# Recognition of an Acidic Patch on Acylphosphatase by an Antibody Fv

## The target and its site

The target was an acylphosphatase from the Parcubacteria group, possibly one domain of a longer protein. Enzymes of this family are small and hydrolyse acyl phosphates. The binder was an antibody Fv, with a heavy chain (HC) and a light chain (LC). Residues are numbered sequentially along each chain shown.

Target sequence: MPRAHSKVALRVVRNDESRVRFPVSPQKMPKHLNILISGAVQGVFFRAHAKKKADELGITGFVMNQRDRRVYIEAEGPAGALQQLVDWCKEGPDSAEVSSVEIKEGKVVNFSDFQIKY

Starting binder: VH: QVQLVQSGGGVVQPRRSLRLSCAASGFTFSDSKMHWVRQAPGKGLEWVAVIRKDPKYKYYADSVKGRFTVSRDNSKNTLYLQMNSLRAEDTSVYYCARNQKVWNKYGIASEYFDTWGQGTLVTVSS VL: QPVLTQPPSASGSPGQRVTISCSGSSSNIGSNPVNWYQQLPGTAPKLLIYSNNKRPSGVPDRFSGSKSGTSASLAISGLQSEDEAVYYCAARDSSPGGSFVFGGGTKLTVL

Predicted starting complex, target first:
Amino acid sequence: MPRAHSKVALRVVRNDESRVRFPVSPQKMPKHLNILISGAVQGVFFRAHAKKKADELGITGFVMNQRDRRVYIEAEGPAGALQQLVDWCKEGPDSAEVSSVEIKEGKVVNFSDFQIKY
Amino acid sequence: QVQLVQSGGGVVQPRRSLRLSCAASGFTFSDSKMHWVRQAPGKGLEWVAVIRKDPKYKYYADSVKGRFTVSRDNSKNTLYLQMNSLRAEDTSVYYCARNQKVWNKYGIASEYFDTWGQGTLVTVSS
Amino acid sequence: QPVLTQPPSASGSPGQRVTISCSGSSSNIGSNPVNWYQQLPGTAPKLLIYSNNKRPSGVPDRFSGSKSGTSASLAISGLQSEDEAVYYCAARDSSPGGSFVFGGGTKLTVL
């Protein structure tokens, strides 16, 4: 596999031959975000699109509707993937109108997949 | 260079109809949420309607619901307001406006009208 | 029937500072950023302040805005004769579809 140096302080290696051990980069260490989304965001297929996006990014967790008409997500994965999910949440599906995306870090609980909760 | 140029106003009798047009240039019209705002003679501004980038999503002030229809033709870069069942209280200068949306570091969106059309007078008079 | 409350008029002499208040509720100013529009006689409104206190390009820094709770204020320092206009506050209302609300306007007279 080709190697580009300055970014190769960390490697994606698919075999046991790695000769240099590096710490897991901050982008590969799992993080947990609690994401609260406000606007015209229920009844617009937000949860289904969020699950599709999370699955594409390798993110685990869940998405659910709140009684106050917000959408709530708990998401776990690498920091870079989580940022892409957050950026997507600012737009949402075409039928949505997002007015705020509030984020808090939480403790990793190791979700096994990403689910829609009802 | 961003411009909104309006047309279609005039004098009409009550219960008649009128269609206003707002032609856009200098920006990607299909990416922008658009609004109608009106101003009765000697009075303040009143929000009338919004249409999203996906034109099936439209919302109206209570004063015009069921009578007015906002629409857009993205291939012609044109916003429309169809005004039916006109009343004397609909007499106003009608403005189209482009919505802008920016995000702050706390994840709060700010929305405002950064560009306005020149206004089109509609007079409903018998 | 404007949703946001503004004084109907304000005045000042050239060089003075004037402020224009705007009062709303938790569903508009309390939850959303405030914008200000200037309407010169016989013209369309023009964006003056957005995001509570930001000026678009071409707006002099003698125009400033602030927000606290459900109230907002526009300040004009170094008042000039060309500032004579009607000033409107506006905000998104937290209702479905993203409706907007305006103040009734404040007519500023430069003495």

The site ran from the end of a helix (Lys90, Glu91) through a loop (Asp94, Ser95, Ala96) into a strand (Glu97, Val98, Ser99, Ser100, Val101). Three of these residues are acidic, Lys90 is basic, and the two valines offer nonpolar surface. All structures and binding effects described here were computed, not measured, and whether any design truly binds is unknown. "The template" means the best design so far, at first the starting binder.

## The strand, from CDR-H3 and CDR-L3

Trial 1 combined HC G107E with LC R92L. Gly107, in CDR-H3, formed a backbone-to-backbone hydrogen bond with target Val101; Arg92, in CDR-L3, formed a salt bridge with target Glu97. Introducing G107E/R92L into the binder sharply decreased its predicted affinity for the target, and the template stood. The model gave no reliable placement for either new residue. Leucine cannot pair with Glu97 by charge, which may have contributed, but the two effects were not separated.

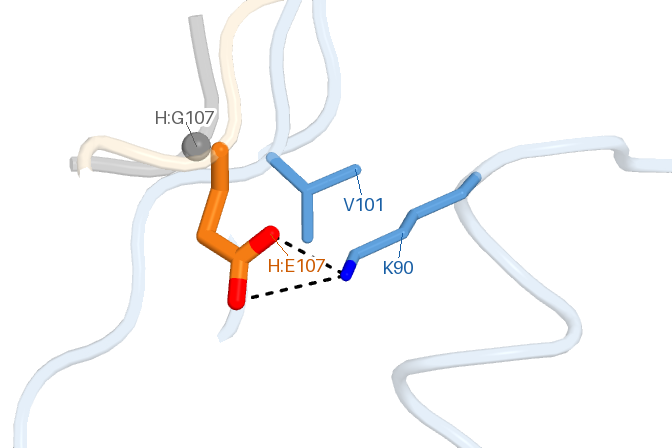
Close-up of HC G107E, with the old side chain gray, the new one orange and target residues Lys90 and Val101 blue. Dashes in these pictures mark polar contacts in a single prediction; the text follows the consensus of the predictions, so the two can differ.

Trial 2 changed two CDR-H3 residues, HC W103Y/G107M. Trp103 packed against target Lys90, Val98, Ser99, Ser100 and Val101, while Gly107 made its backbone bond to Val101. Computed scoring of the pair placed it level with the template, which was kept. Tyr103 touched only Lys90, adding a hydrogen bond to its backbone. Met107 kept the bond to Val101 and packed on Lys90 and Val101, and HC Lys101 gained a hydrogen bond to the backbone of Lys90. The new contacts may have offset the lost tryptophan packing.

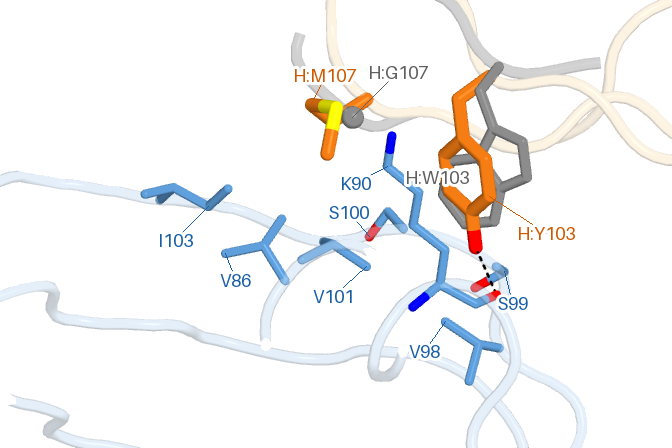
Close-up of HC W103Y/G107M near target residues Lys90, Val98 and Val101.

## The acidic loop, from CDR-H1 and CDR-H2

Trial 3 placed two acids in CDR-H2, HC R52E/Y57D. Arg52 formed a salt bridge with target Glu97, packed on it, and hydrogen-bonded to the backbone of Ser95; Tyr57 packed on Ser95. What R52E/Y57D did to predicted binding was weaken it, by a large margin, so the template did not change. Neither new side chain could be placed with confidence. Repulsion between the added acids and the target's own is a likely cause.

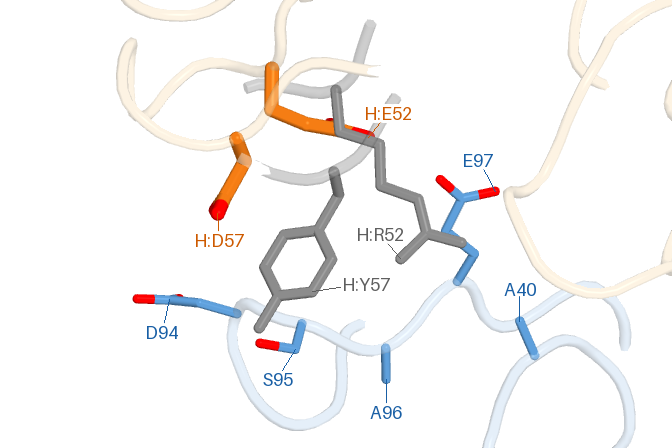
Close-up of HC R52E/Y57D near target residues Asp94, Ser95, Ala96 and Glu97.

Trial 4 tested HC K33F/Y57H. Lys33, in CDR-H1, formed a salt bridge with target Glu97, and Tyr57 packed on Ser95. The thing to know about K33F/Y57H is that it weakened the modelled interaction with the target; the template was retained. Phe33 packed on Glu97 and His57 still packed on Ser95, while HC Lys53 gained a salt bridge with target Glu91. The new charge pair evidently did not make up the difference, perhaps because Phe33 could not replace the one lost at Glu97.

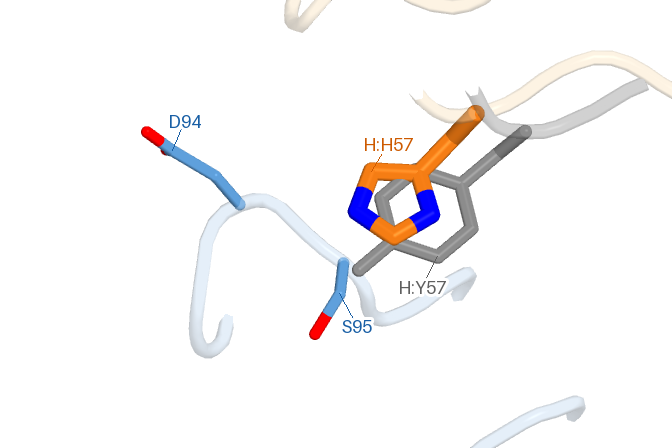
Close-up of HC Y57H near target residues Asp94 and Ser95.

## The aromatic contact and the CDR-L3 loop

Trial 5 made one substitution, HC W103F, at the residue that packed across Lys90 and the strand from Val98 to Val101. The W103F change seemed to help, according to the predictions, and the variant became the template. Phe103 packed on Lys90 and Val98 only, while HC Lys53 gained a salt bridge with target Glu91. A smaller nonpolar ring may suit this spot, but the contacts do not fully explain the gain: the same salt bridge had appeared in the weaker trial 4.

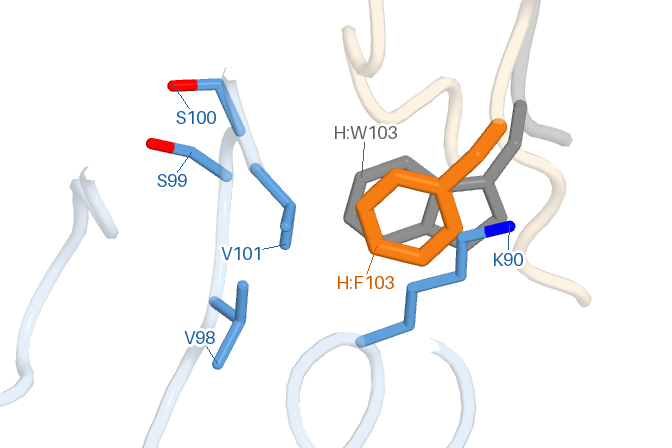
Close-up of HC W103F near target residues Lys90, Val98, Ser99, Ser100 and Val101.

Trial 6 replaced a CDR-L3 proline, LC P96G. Pro96 had no steady contact with the target. As long as P96G was included, the binder was expected to track the template closely, and the substitution was not carried forward. Gly96 made no steady contact either, though HC Asp54 now packed on target Ser95. A position away from the target would be expected to have little direct influence.

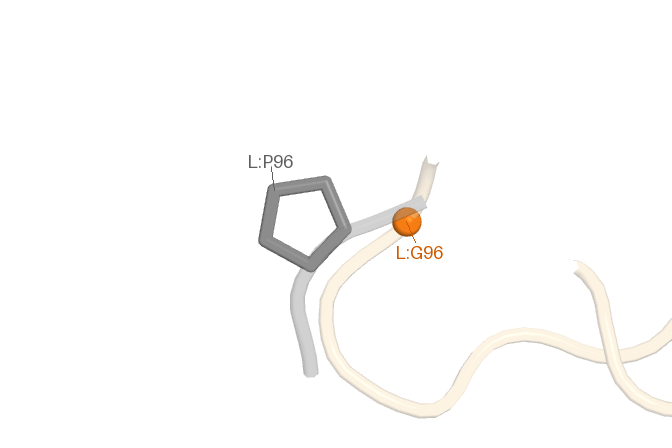
Close-up of LC P96G, with the old binder laid onto the new pose and no target residue close enough to be drawn.

## Acids facing acids

Trial 7 removed two binder acids, HC D54S/E111V. Asp54, in CDR-H2, packed on target Asp94; Glu111, in CDR-H3, lay close to target Glu97, a residue of like charge. Introducing D54S/E111V into the binder increased its predicted affinity for the target, and the pair entered the template. Ser54 packed on Asp94 and hydrogen-bonded to it through its own backbone, while Val111 made only marginal contact with Glu97. HC Arg52 added hydrogen bonds to the backbones of Asp94 and Ala96, and HC Lys101 one to that of Lys90. Relief of charge repulsion is the likeliest reason, though the two shares are unknown.

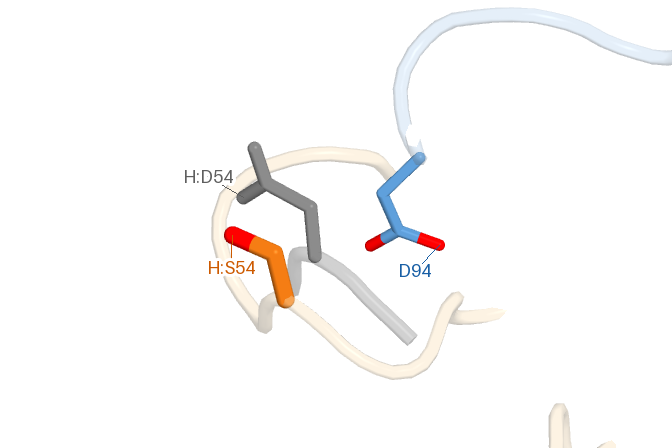
Close-up of HC D54S near target residue Asp94.

## The centre of CDR-H3

Trial 8 introduced two leucines, HC F103L/Y106L. Phe103 packed on target Lys90 and Val98, and Tyr106 had only slight contact with Val101. Scoring of F103L/Y106L placed its predicted binding far below that of the template, which was kept. No dependable pose emerged for either leucine. Loss of the aromatic ring at 103 may have mattered, but Y106L could have contributed.

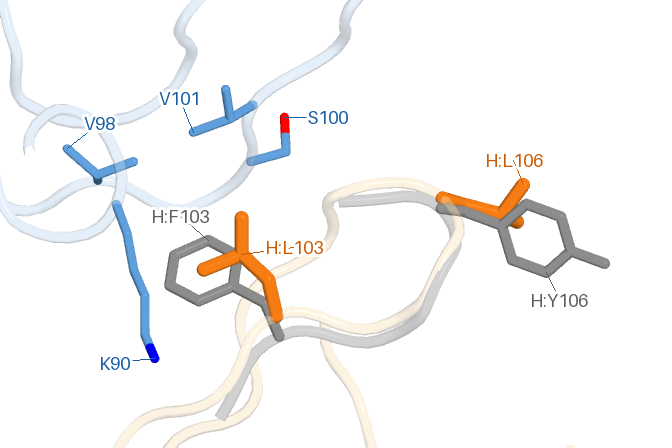
Close-up of HC F103L/Y106L near target residues Lys90, Val98, Ser100 and Val101.

Trial 9 made the single substitution HC A109D. Ala109 packed on target Ser99 and shared a backbone-to-backbone hydrogen bond with it. What A109D did to predicted binding was weaken it greatly, and the template stayed as it was. The aspartate had no trustworthy placement. A larger, charged side chain probably fits poorly where a small nonpolar one had met the strand.

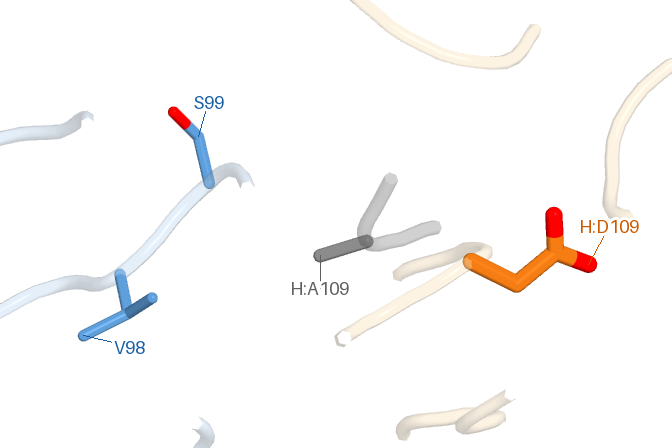
Close-up of HC A109D, with the variant laid onto the earlier design's pose, near target residues Val98 and Ser99.

Trial 10 joined the two loops in HC Y57N/G107W. Tyr57 packed on target Asp94 and Ser95, and Gly107 held its backbone bond to Val101. The thing to know about Y57N/G107W is that it weakened the predicted interaction with the target, so it was set aside. Asn57 hydrogen-bonded to Asp94 and packed on Ser95. Trp107 kept the backbone bond and packed on Val86, Lys90, Val101 and Ile103, but HC Phe103 lost its packing on Val98. The bulk at 107 may have disturbed Phe103; the share due to Asn57 is unknown.

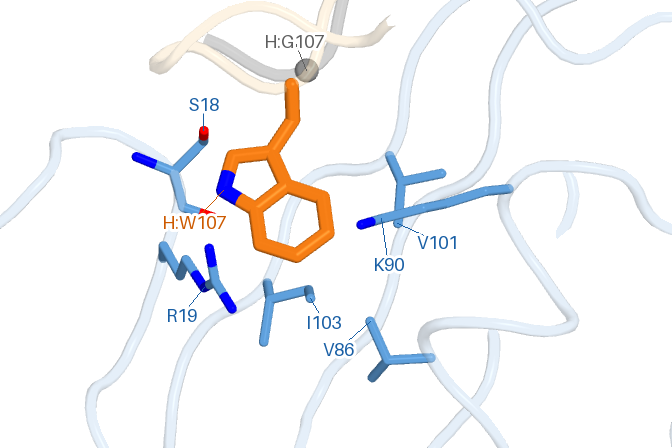
Close-up of HC G107W near target residues Val86, Lys90, Val101 and Ile103.

Trial 11 tested HC R52K/A109P. Arg52 formed a salt bridge with target Glu97, packed on Asp94, and hydrogen-bonded to the backbones of Asp94, Ser95 and Ala96; Ala109 packed on and paired with Ser99. The R52K/A109P change seemed to hurt, with a large predicted loss, and the template remained. Neither new residue was placed reliably. Since lysine keeps the positive charge, proline, which is poorly suited to backbone pairing, is the more likely culprit, though this was not isolated.

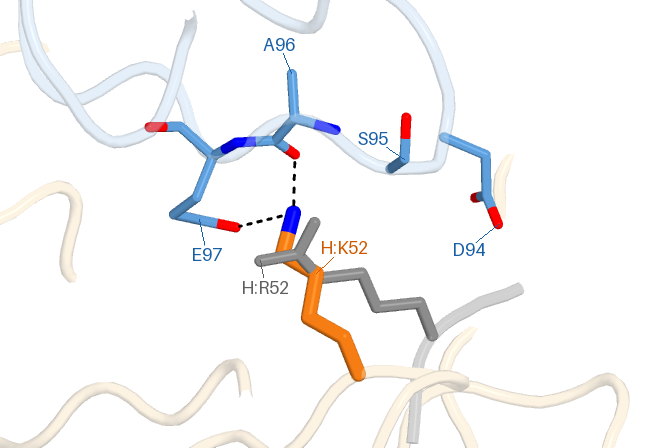
Close-up of HC R52K near target residues Asp94, Ser95, Ala96 and Glu97.

Trial 12 put two methionines side by side, HC Y106M/G107M. Tyr106 made slight contact with target Val101, and Gly107 its usual backbone bond there. As long as Y106M/G107M was included, the binder was expected to underperform the template, which was retained. Met106 still made only slight contact with Val101. Met107 kept the backbone bond and packed on Lys90 and Val101, yet HC Phe103 again lost Val98. As in trial 10, a larger residue at 107 may have gained contact at the expense of Phe103.

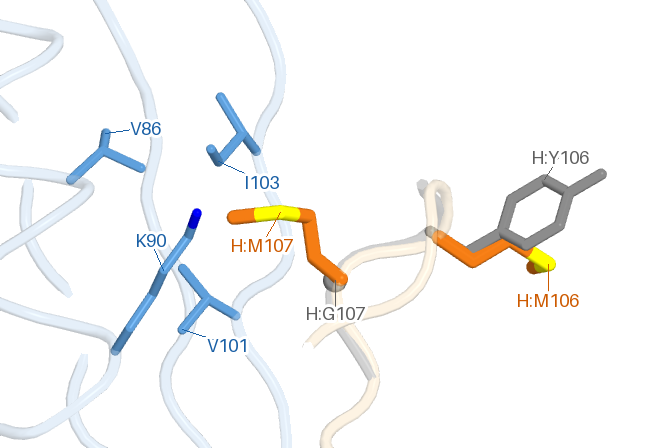
Close-up of HC Y106M/G107M near target residues Val86, Lys90, Val101 and Ile103.

## Prolines at the rim

Trial 13 exchanged two prolines for glycine, HC P55G and LC P96G. Neither Pro55, in CDR-H2, nor Pro96 had steady contact with the target. Introducing P55G/P96G into the binder increased its predicted affinity for the target, and both substitutions joined the template. Gly55 came only marginally near target Asp94, and Gly96 touched nothing steadily. HC Ser54 gained a further hydrogen bond to Asp94 but lost its packing there. P96G alone had made little difference in an earlier template, which points towards P55G or the combination; the contacts do not settle it.

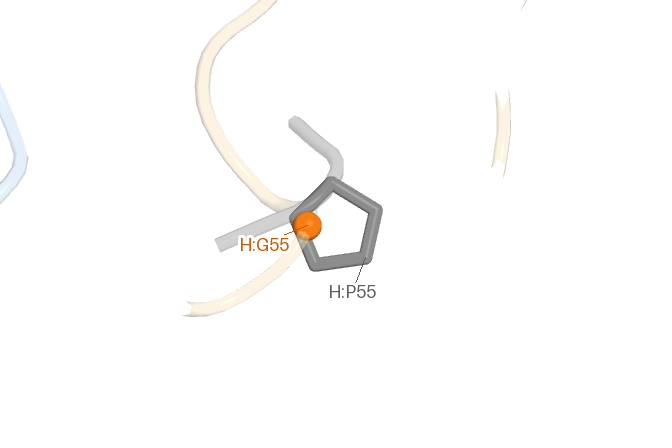
Close-up of HC P55G, with no target residue close enough to be drawn.

## Charge in CDR-H2 and CDR-H3

Trial 14 introduced two arginines, HC Y57R/F103R. Tyr57 packed on target Asp94 and Ser95, and Phe103 on Lys90 and Val98. Scoring of Y57R/F103R put its predicted binding far below the template's, and the template was unchanged. Neither arginine settled into a credible position. At 103, a positive charge beside Lys90 would be expected to be unfavorable; the effect of Arg57 cannot be told apart.

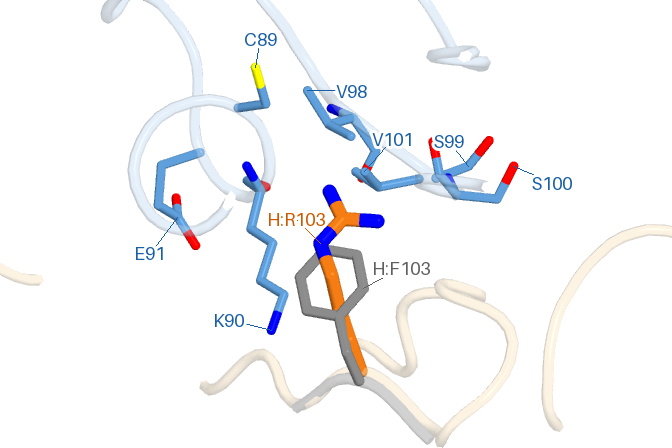
Close-up of HC F103R, with the variant laid onto the earlier design's pose, near target residues Lys90, Val98 and Val101.

Trial 15 tested HC K101F/I108Y. Lys101 formed a salt bridge with target Glu97 and hydrogen bonds to the backbones of Lys90 and Val98; Ile108 grazed Ser99 and Ser100. What K101F/I108Y did to predicted binding was weaken it severely, and it was not adopted. The model offered no firm pose for either aromatic residue. Phenylalanine cannot replace lysine's charge or hydrogen bonds, a probable factor, although the larger residue at 108 may also have counted.

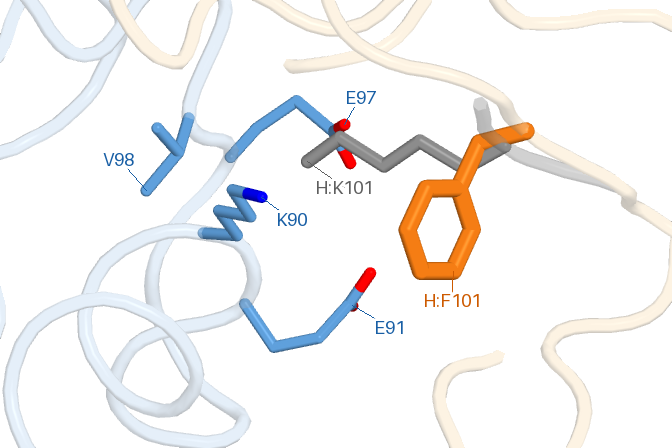
Close-up of HC K101F, with the variant laid onto the earlier design's pose, near target residues Lys90, Glu97 and Val98.

Trial 16 made the single substitution HC R52S. Arg52 formed a salt bridge with target Glu97, packed on it and on Asp94, and hydrogen-bonded to the backbones of Asp94 and Ala96. The thing to know about R52S is that it left the predicted interaction with the target about as it was, and the template was kept. Ser52 hydrogen-bonded to and packed on Asp94, while HC Lys33 gained a hydrogen bond to the backbone of Ala96. The other positive residues facing Glu97 may have covered for the lost arginine.

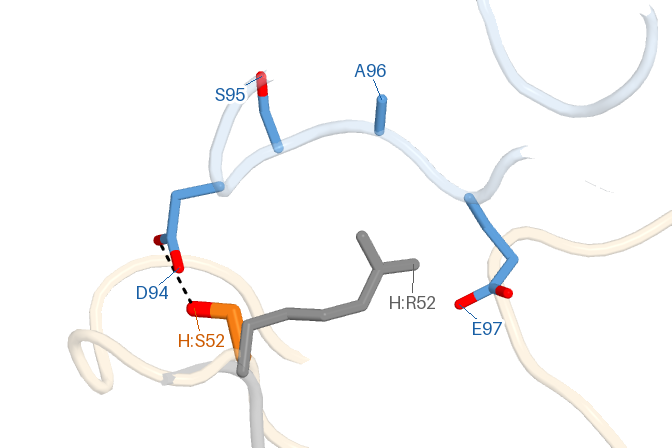
Close-up of HC R52S near target residues Asp94, Ser95, Ala96 and Glu97.

## The resulting complex

The best design was the template set in trial 13. It carried HC D54S, P55G, W103F and E111V with LC P96G, and was predicted to bind far better than the starting binder.

Final binder: VH: QVQLVQSGGGVVQPRRSLRLSCAASGFTFSDSKMHWVRQAPGKGLEWVAVIRKSGKYKYYADSVKGRFTVSRDNSKNTLYLQMNSLRAEDTSVYYCARNQKVFNKYGIASVYFDTWGQGTLVTVSS VL: QPVLTQPPSASGSPGQRVTISCSGSSSNIGSNPVNWYQQLPGTAPKLLIYSNNKRPSGVPDRFSGSKSGTSASLAISGLQSEDEAVYYCAARDSSGGGSFVFGGGTKLTVL

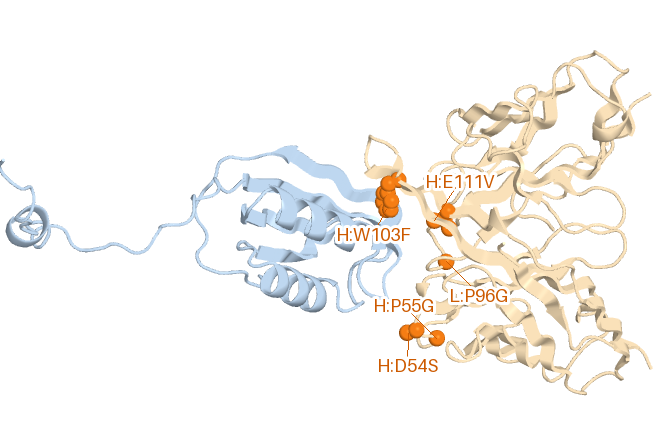
The whole final complex, with the target pale blue, the binder pale orange and the side chains that differ from the start shown as orange spheres.

## What this target wants from a binder

The predictions favor positive charge around Glu97, supplied in the final model by HC Lys33, Arg52 and Lys101 and LC Arg92. Arg52 was individually dispensable, since serine served about as well. Uncharged replacements at the other three all accompanied losses, but always alongside a second substitution. New acids facing this patch are best avoided, and removing HC Asp54 and Glu111 together was favorable.

At HC 103, beside Lys90 and Val98, the predictions favor an aromatic side chain, with phenylalanine ahead of tryptophan in a direct comparison. Leucine and arginine there fared far worse, each with a partner change. HC 109 should stay small: aspartate alone was very unfavorable, and proline appeared in a similarly poor pair. Glycine is the safest choice at HC 107, where the backbone bond to Val101 survived methionine and tryptophan, but the extra packing brought no predicted gain in any pair tested.

In CDR-H2, Ser54 suits Asp94 through hydrogen bonding. Tyr57 remains the prudent choice against Asp94 and Ser95, because aspartate, histidine, asparagine and arginine all appeared in weaker pairs, though never alone. Glycines at HC 55 and LC 96 were favorable together, for reasons the contacts leave open.